Nanobody variants against a pentatricopeptide repeat protein

The surface covered by this nanobody was a patch of helices and adjoining loops on a pentatricopeptide repeat-containing protein from Chlamydomonadales. It mixed nonpolar side chains with polar and charged ones. Every structure and binding outcome here was computed, and none was measured.

The target sequence was: MQVTPPPQTCGRCIRAGRESRPFTTIRPVRCEPHVCRARLQADAGQSEEERISSARAEVTKRIKSHGAAGRVRDAISALASLANLGIQPDTPAATALVQACSRDMDLAQSIFDEMFGELLTPDEVSFAVLLRGYGALNPPDWPRIDATLTTMRMKYGIEPTAVSFNALLEVCCRTSDIDRGQDIIDRMAADGVEPDEFTEEVVARRRVLRSYLRKTLL

The starting nanobody was: EVKLVESGGGLVQPGGSLRLSCAASGFVFELYPMGWYRQTPGKQRDLVADIVGDGTTNYGDSVKGRFTISRDNTKNTVYLQMNSLKPEDTAVYYCARGTNPNSSTPKYWGQGTQVTVSS

Backbone model:
């Protein structure tokens, strides 16, 4: 006999019982990180993906902040702190660390090689950070810029886009190297690379390069 | 190439102290977790202590309060200060580097240094 009180189950019985969903094991508590961390790790793979993504993004932000302030050791420590969370760094975090170390390009190159050798795969932005770093030297280290482009193409199969060419044009504009800037624009045209929304901004301060870009590529 | 060289081992009386050093080269030292392990004959290498690049430390239960791991990133060196030594601390002590910046799992080892605690 169904004296099951299905729909008339009083709201107290059903709602009160159903409102106990927040068991203590699911409650987000930050004052006890050990308990919270263990509970979160037990919950779900999607919750784990969000935790990983959030931690990586926060560390990348901290790396960029420390890099802007010249606090290189703090930037390295920020990347290393992911170990306490059991989280492997990603390409954006590693790229930010390379950039944070760009005042010492020997160090930046070592970090690039160690992070991207077997652990991670670099992208064109990762290489552009090296190009800008070597380009910011006085004088610019064009041999290492050329070696970086060769590695990008030959080892990783990454063809330069406007991202890479903008980095090279920025160096030429900073140093007033008009002849090389024109050669780079010629190479863009020969390779069929279209300027992007930032390309004109990069050459804006050098009238000769701006005019040459417009004549050659636009 | 990764190279780890331990030093500072020796013979010491119970209750004594020793400081082990591990000189590291061939990698960006600050990025990697470093650790000390120990091994007695016929047994597995046991974690004594490790230290992450940000300075966070972890200790085996039998050495908590007596041993202190530290690192000097300017000298590429990790240290193990061992106080209140006991005969059961007798072992070969190994320096290890973690597999990658986020894994303390040992991948590279030094040659080891003998510590003997004996009356």
């Amino acid at each position: 006999m169904q004296v099951t009180p299905p729909p008339q189950t009083c709201g107290r019985c059903i709602r009160a019982g159903r409102e106990s969903r927040p068991f203590t094991t699911i409650r987000p508590v930050r004052c006890e990180p050990h308990v919270c961390r263990a509970r979160l790790q037990a919950d779900a793979g999607q919750s784990e993906e969000e935790r990983i993504s959030s931690a990586r993004a926060e560390v990348t932000k901290r790396i960029k902040s420390h890099g802007a302030a010249g606090r290189v050791r703090d930037a390295i420590s920020a990347l290393a702190s992911l170990a306490n969370l059991g989280i492997q760094p990603d390409t954006p975090a590693a790229t930010a660390l390379v950039q944070a170390c760009s005042r010492d390009m020997d160090l930046a190159q070592s970090i690039f090689d160690e992070m991207f050798g077997e652990l991670l795969t670099p992208d064109e932005v990762s290489f552009a950070v090296l190009l800008r770093g070597y380009g910011a030297l006085n004088p610019p280290d064009w041999p290492r810029i050329d070696a970086t482009l060769t590695t990008m193409r030959m080892k990783y199969g990454i063809e330069p886009t406007a991202v890479s060419f903008n980095a090279l044009l920025e160096v030429c504009c900073r140093t007033s190297d008009i002849d090389r800037g024109q050669d780079i624009i010629d190479r863009m045209a020969a390779d069929g690379v279209e300027p992007d929304e930032f390309t004109e901004e990069v050459v804006a301060r050098r009238r000769v390069l701006r005019s040459y870009l417009r004549k050659t590529l636009l | 190439e990764v190279k780890l060289v331990e030093s500072g081992g020796g013979l010491v009386q119970p209750g004594g102290s020793l400081r082990l050093s591990c000189a590291a080269s061939g990698f960006v030292f600050e990025l990697y977790p470093m650790g000390w392990y120990r091994q007695t004959p016929g047994k597995q290498r046991d974690l004594v202590a490790d230290i992450v690049g940000d300075g966070t430390t972890n200790y085996g239960d039998s050495v908590k309060g007596r041993f202190t791991i530290s690192r000097d990133n300017t000298k590429n060196t990790v240290y193990l200060q061992m106080n209140s030594l006991k005969p059961e601390d007798t072992a070969v002590y190994y320096c290890a580097r973690g597999t990658n910046p986020n894994s303390s799992t040992p991948k590279y080892w030094g040659q080891g240094t003998q510590v003997t605690v004996s009356s």

Numbering ran sequentially along each chain, without an antibody scheme. In the starting model, all three binding loops reached the target. CDR1 lay against the target's Arg73, Ile76 and the helix around Glu114, where the binder's Tyr32 made a hydrogen bond. CDR2 met the helix around Asn84, and CDR3 reached the loops bearing Gln88 and Leu119. This nanobody was the first running best, and each design was built on and compared with the running best of the moment.

1. With valine 28 to lysine and asparagine 102 to histidine, the predicted association seemed to deteriorate sharply. The binder's Val28 had rested against the target's Ser110, Ile111 and Glu114, while Asn102 had hydrogen-bonded to the target backbone at Ile87. The variant could not be placed reliably, so its contacts were unknown. A long, charged lysine may have suited the spot beside Ile111 poorly, but either edit could have been responsible.

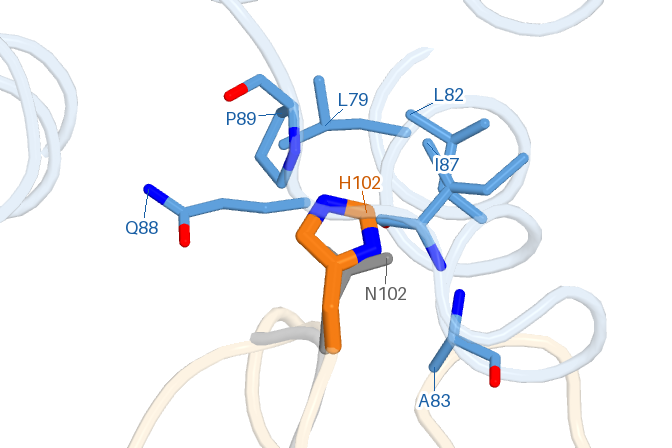
Asparagine 102 to histidine is overlaid on the earlier pose near target Ile87, Gln88 and Pro89, with the old side chain gray, the new one orange and target residues blue. Each close-up shows one of several predicted models, with close polar atoms joined by dashes; the text goes by what most predictions agree on, which may be fewer bonds.

2. For leucine 31 to isoleucine, the computed verdict was that binding worsened. Leu31 had nestled against the target's Ile76 and Met115, and the isoleucine version found no dependable placement. Both side chains are nonpolar and equal in size, but isoleucine branches closer to the backbone, which suggested that shape mattered here.

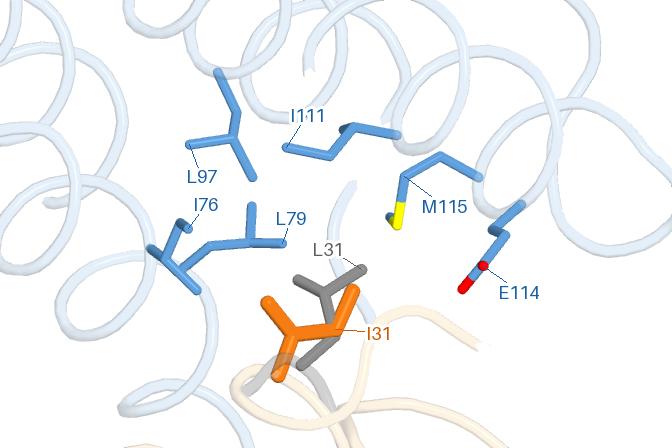
Leucine 31 to isoleucine is overlaid on the earlier pose among target Ile76, Leu79, Ile111 and Met115.

3. When glutamate 30 to threonine and threonine 56 to glycine were applied, contact with the target was expected to weaken greatly. Glu30 had formed a salt bridge with the target's Arg73, and Thr56 a hydrogen bond with its Asn84. Threonine lacks the charge for the first, and glycine the hydroxyl for the second. With the new arrangement uncertain, neither loss could be singled out.

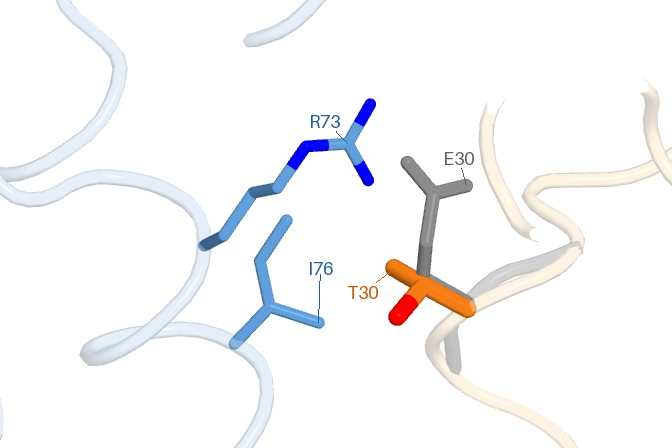
Glutamate 30 to threonine is overlaid on the earlier pose beside target Arg73 and Ile76.

4. The valine 28 to histidine and asparagine 102 to tyrosine substitutions reduced predicted affinity. Each put a ring where a smaller side chain had fitted, the first against the target's Ile111 and the second along its loop from Ile87 to Pro89. Crowding was plausible, although no trustworthy model of the complex confirmed it.

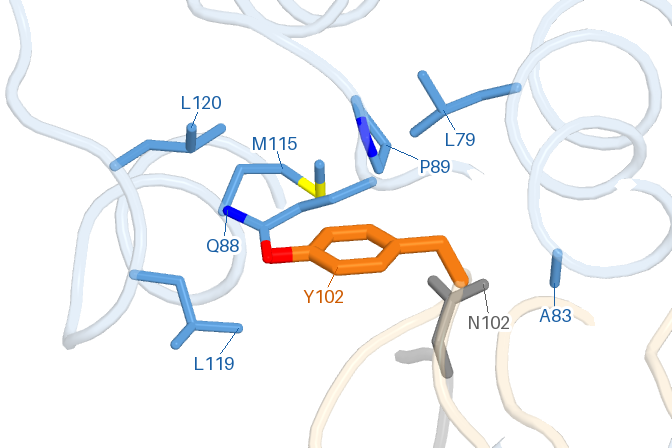
Asparagine 102 to tyrosine is shown with target Gln88, Pro89, Met115 and Leu119.

5. With valine 28 to isoleucine and glutamate 30 to glycine, the modelled association seemed to deteriorate. Isoleucine added a carbon where valine had met the target helix, and glycine removed the side chain that had reached the target's Arg73 and Ile76. The binding geometry was left in doubt, and the two effects could not be separated.

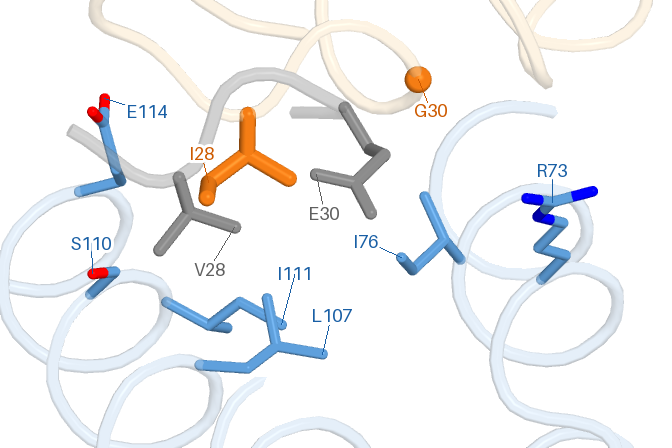
Valine 28 to isoleucine and glutamate 30 to glycine are shown with target Arg73, Ile76, Ile111 and Glu114.

6. For phenylalanine 27 to threonine and glycine 53 to arginine, the predicted verdict was much worse binding. Phe27 had only grazed the target's Glu114, as Gly53 had its Ser77 and Ala80. The variant had no clear position on the target. A glycine lying near a helix can leave little room for a side chain, so arginine may simply have been too large.

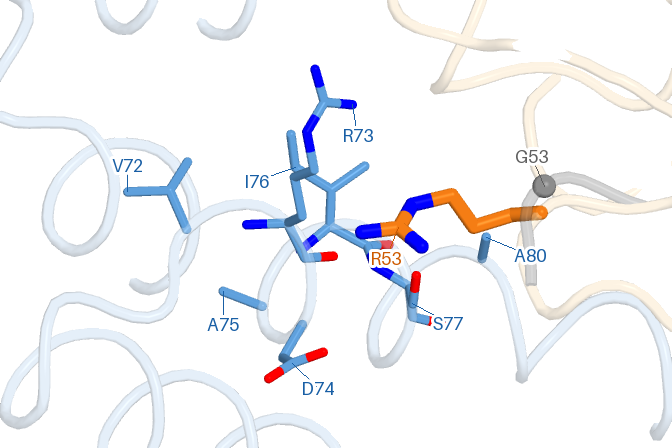
Glycine 53 to arginine is overlaid on the earlier pose near target Arg73, Ile76, Ser77 and Ala80.

7. When valine 28 to tyrosine and aspartate 54 to valine were applied, binding was expected to weaken. Asp54 had lain against the target's Ser77 and Ser81 and hydrogen-bonded to Asn84, a bond that a valine side chain cannot make. Tyrosine also brought considerable bulk to position 28. Either could have hurt, and the model was too uncertain to say which.

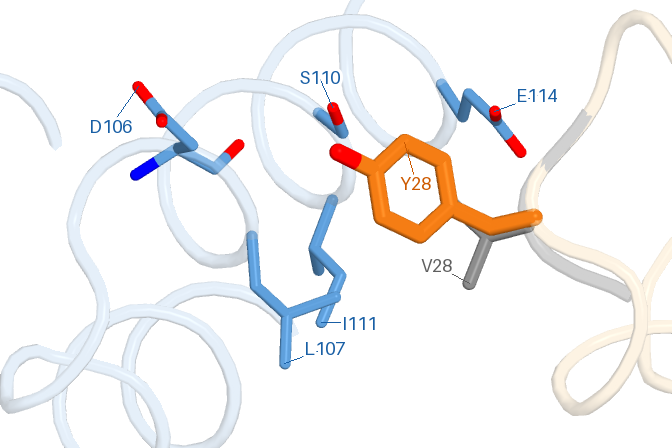
Valine 28 to tyrosine is overlaid on the earlier pose near target Leu107, Ser110, Ile111 and Glu114.

8. The valine 28 to isoleucine and valine 52 to asparagine substitutions lowered computed affinity. Val52 had covered the target's Ala83, a nonpolar contact for which asparagine was probably a poorer match, though no reliable pose emerged. Every replacement of Val28 had now fared worse, but always alongside another edit, so the case for valine stayed circumstantial.

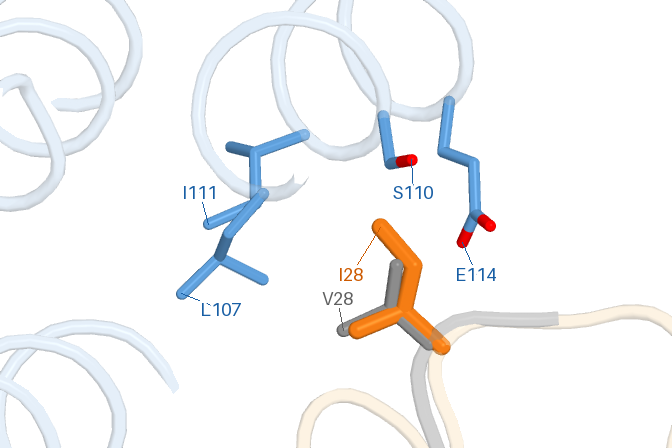
Valine 28 to isoleucine is overlaid on the earlier pose beside target Leu107, Ser110, Ile111 and Glu114.

9. With leucine 31 to arginine, the predicted association seemed to deteriorate severely. The edit brought a long, charged group to the place where leucine had touched the target's Ile76 and Met115. Its new contacts could not be established, but burying a charge among oily side chains is usually costly. Together with design 2, this suggested a need for both leucine's shape and its nonpolar character.

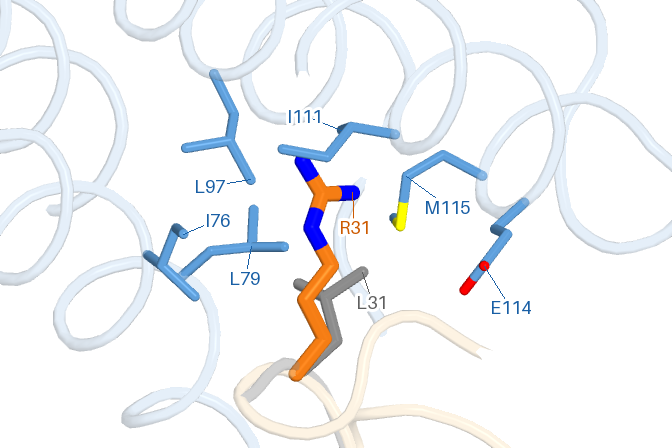
Leucine 31 to arginine is overlaid on the earlier pose among target Ile76, Leu79, Leu97 and Met115.

10. For asparagine 100 to leucine and proline 101 to arginine, the computed verdict was greatly improved binding. Asn100 had leaned on the target's Leu119, whereas leucine engaged Met115 as well. Pro101 had only skimmed the surface, whereas arginine lay against the target's Leu119 and hydrogen-bonded to the backbone of Glu118. The binder shifted, and its Asn102 lost the bond to target Ile87 and close contact with Gln88 and Pro89. The gains apparently outweighed those losses, though neither edit was tested alone. Both were carried forward in the new running best.

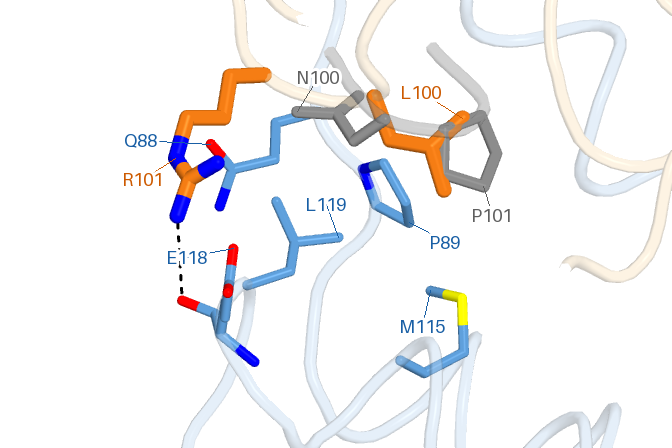
Asparagine 100 to leucine and proline 101 to arginine are shown near target Met115, Glu118 and Leu119, with the old binder overlaid on the new pose.

11. When glycine 26 to tyrosine and asparagine 58 to arginine were applied, binding was expected to weaken markedly. Neither original residue had kept steady contact with the target. Afterwards the pose moved, Tyr26 just brushed the target's Glu114, and Arg58 had no lasting partner. These contacts did not explain so large a decline.

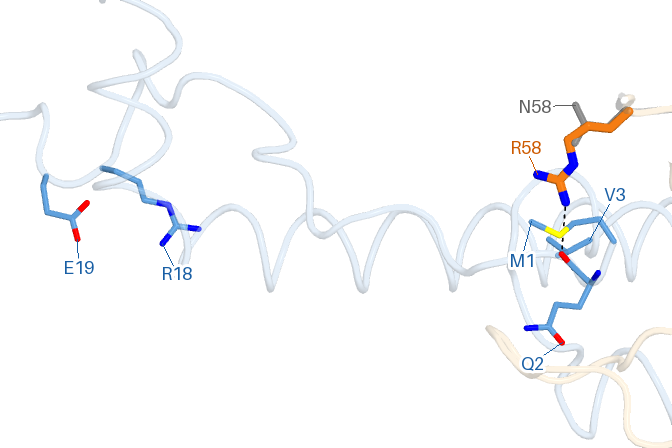
Asparagine 58 to arginine is shown with target Met1, Gln2, Val3, Arg18 and Glu19.

12. The serine 104 to glycine substitution enhanced predicted affinity. Neither residue touched the target consistently, but the binder repositioned, and its Tyr32 settled against the target's Glu114. Glycine's backbone freedom may have let CDR3 adopt a more suitable shape, although direct contacts offered no explanation. This design became the running best.

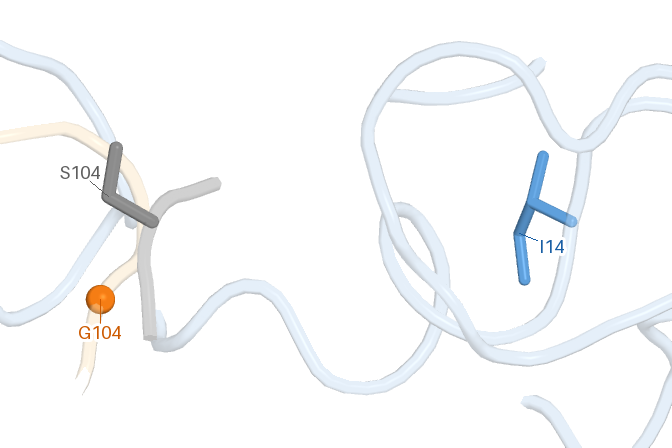
Serine 104 to glycine is shown with target Ile14.

13. With leucine 31 to glutamate and aspartate 54 to lysine, the modelled association seemed to deteriorate steeply. In the running best, Leu31 sat against the target's Ile76 and Leu79, while Asp54 touched its Ser81 and hydrogen-bonded to Asn84. The edits put a charge at the nonpolar site and reversed one at the polar site. Both were plausible liabilities, and no convincing placement was found.

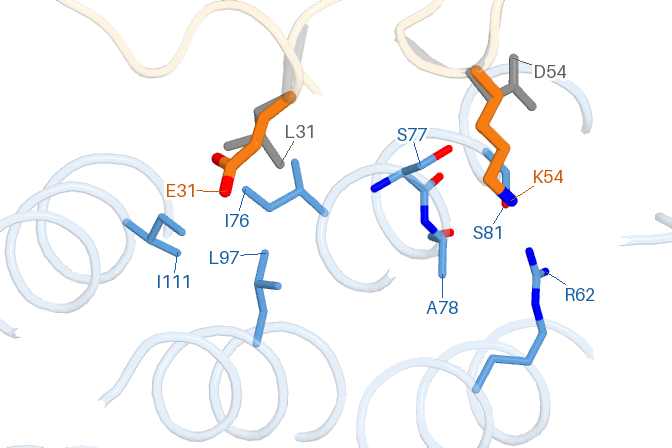
Leucine 31 to glutamate and aspartate 54 to lysine are overlaid on the earlier pose near target Ile76, Ser77, Ser81 and Ile111.

14. For asparagine 102 to proline, the predicted verdict was that binding held about steady. Asn102 by now only brushed the target's Gly86 and Gln88, and proline sat more closely against Gln88. As the pose adjusted, however, the binder's Tyr32 lost its packing against target Glu114. The gain and loss may have cancelled, and the running best was unchanged.

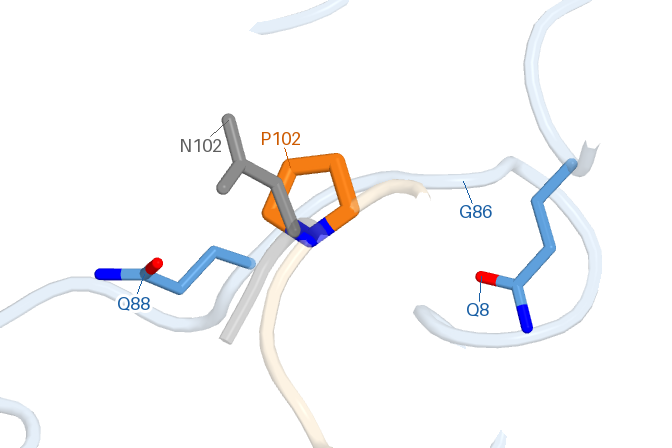
Asparagine 102 to proline is shown with target Gln8, Gly86 and Gln88.

15. When glutamate 30 to glycine and asparagine 102 to proline were applied, binding was expected to strengthen. Pro102 again met the target's Gln88, and Tyr32 again lost packing as the binder moved. Gly30 gave up the salt bridge to target Arg73 and only grazed Ile76 and Ala80. Since proline alone had been neutral, the gain pointed to glycine, at least in proline's company. The contacts did not explain it, though a more flexible CDR1 was one possibility. Design 5 had fared worse with the same glycine, but alongside Ile28 and the original CDR3. Both edits were kept.

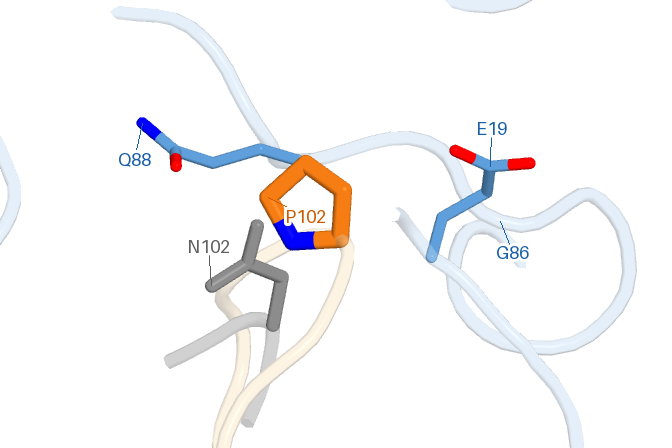
Asparagine 102 to proline is shown with target Glu19, Gly86 and Gln88.

Design 15 was the overall best, with a confidently modelled interface and predicted binding far better than the start. It carried Gly30, Leu100, Arg101, Pro102 and Gly104.

Its sequence was: EVKLVESGGGLVQPGGSLRLSCAASGFVFGLYPMGWYRQTPGKQRDLVADIVGDGTTNYGDSVKGRFTISRDNTKNTVYLQMNSLKPEDTAVYYCARGTLRPSGTPKYWGQGTQVTVSS

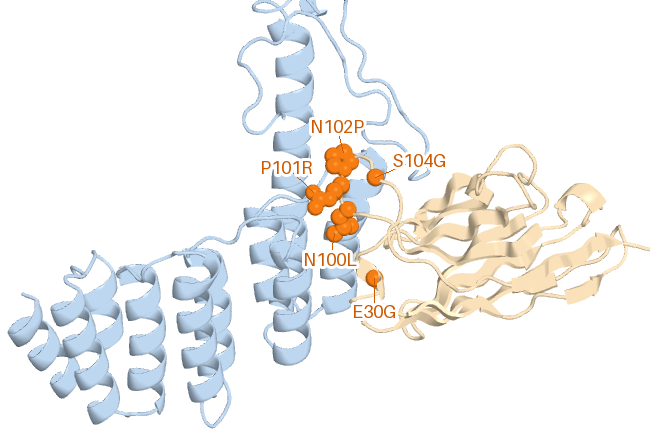
The whole final complex is shown with the target pale blue, the binder pale orange and the side chains that differ from the start as orange spheres.

So what did this target want from a binder? The predictions favored well-fitted nonpolar side chains: Leu31 against the target's Ile76 and Leu79, Val28 against its Leu107 and Ile111, Val52 over its Ala83, and Leu100 on its Met115 and Leu119. The evidence was most direct for Leu31.

Around those contacts, the favored design supplied polar partners. Tyr32 and the backbone of Val28 hydrogen-bonded to the target's Glu114, and Asp54 and Thr56 to its Asn84. The target's Glu118 took a backbone hydrogen bond from Arg101 and a salt bridge from Lys107. The predictions also favored glycine at binder position 104, and at 30 alongside Pro102, so the starting salt bridge to Arg73 was dispensable in that setting. They disfavored charge or altered branching at position 31 and, less certainly because the edits were paired, larger residues at 28 and 53, a polar residue at 52, and removal of the partners for the target's Asn84.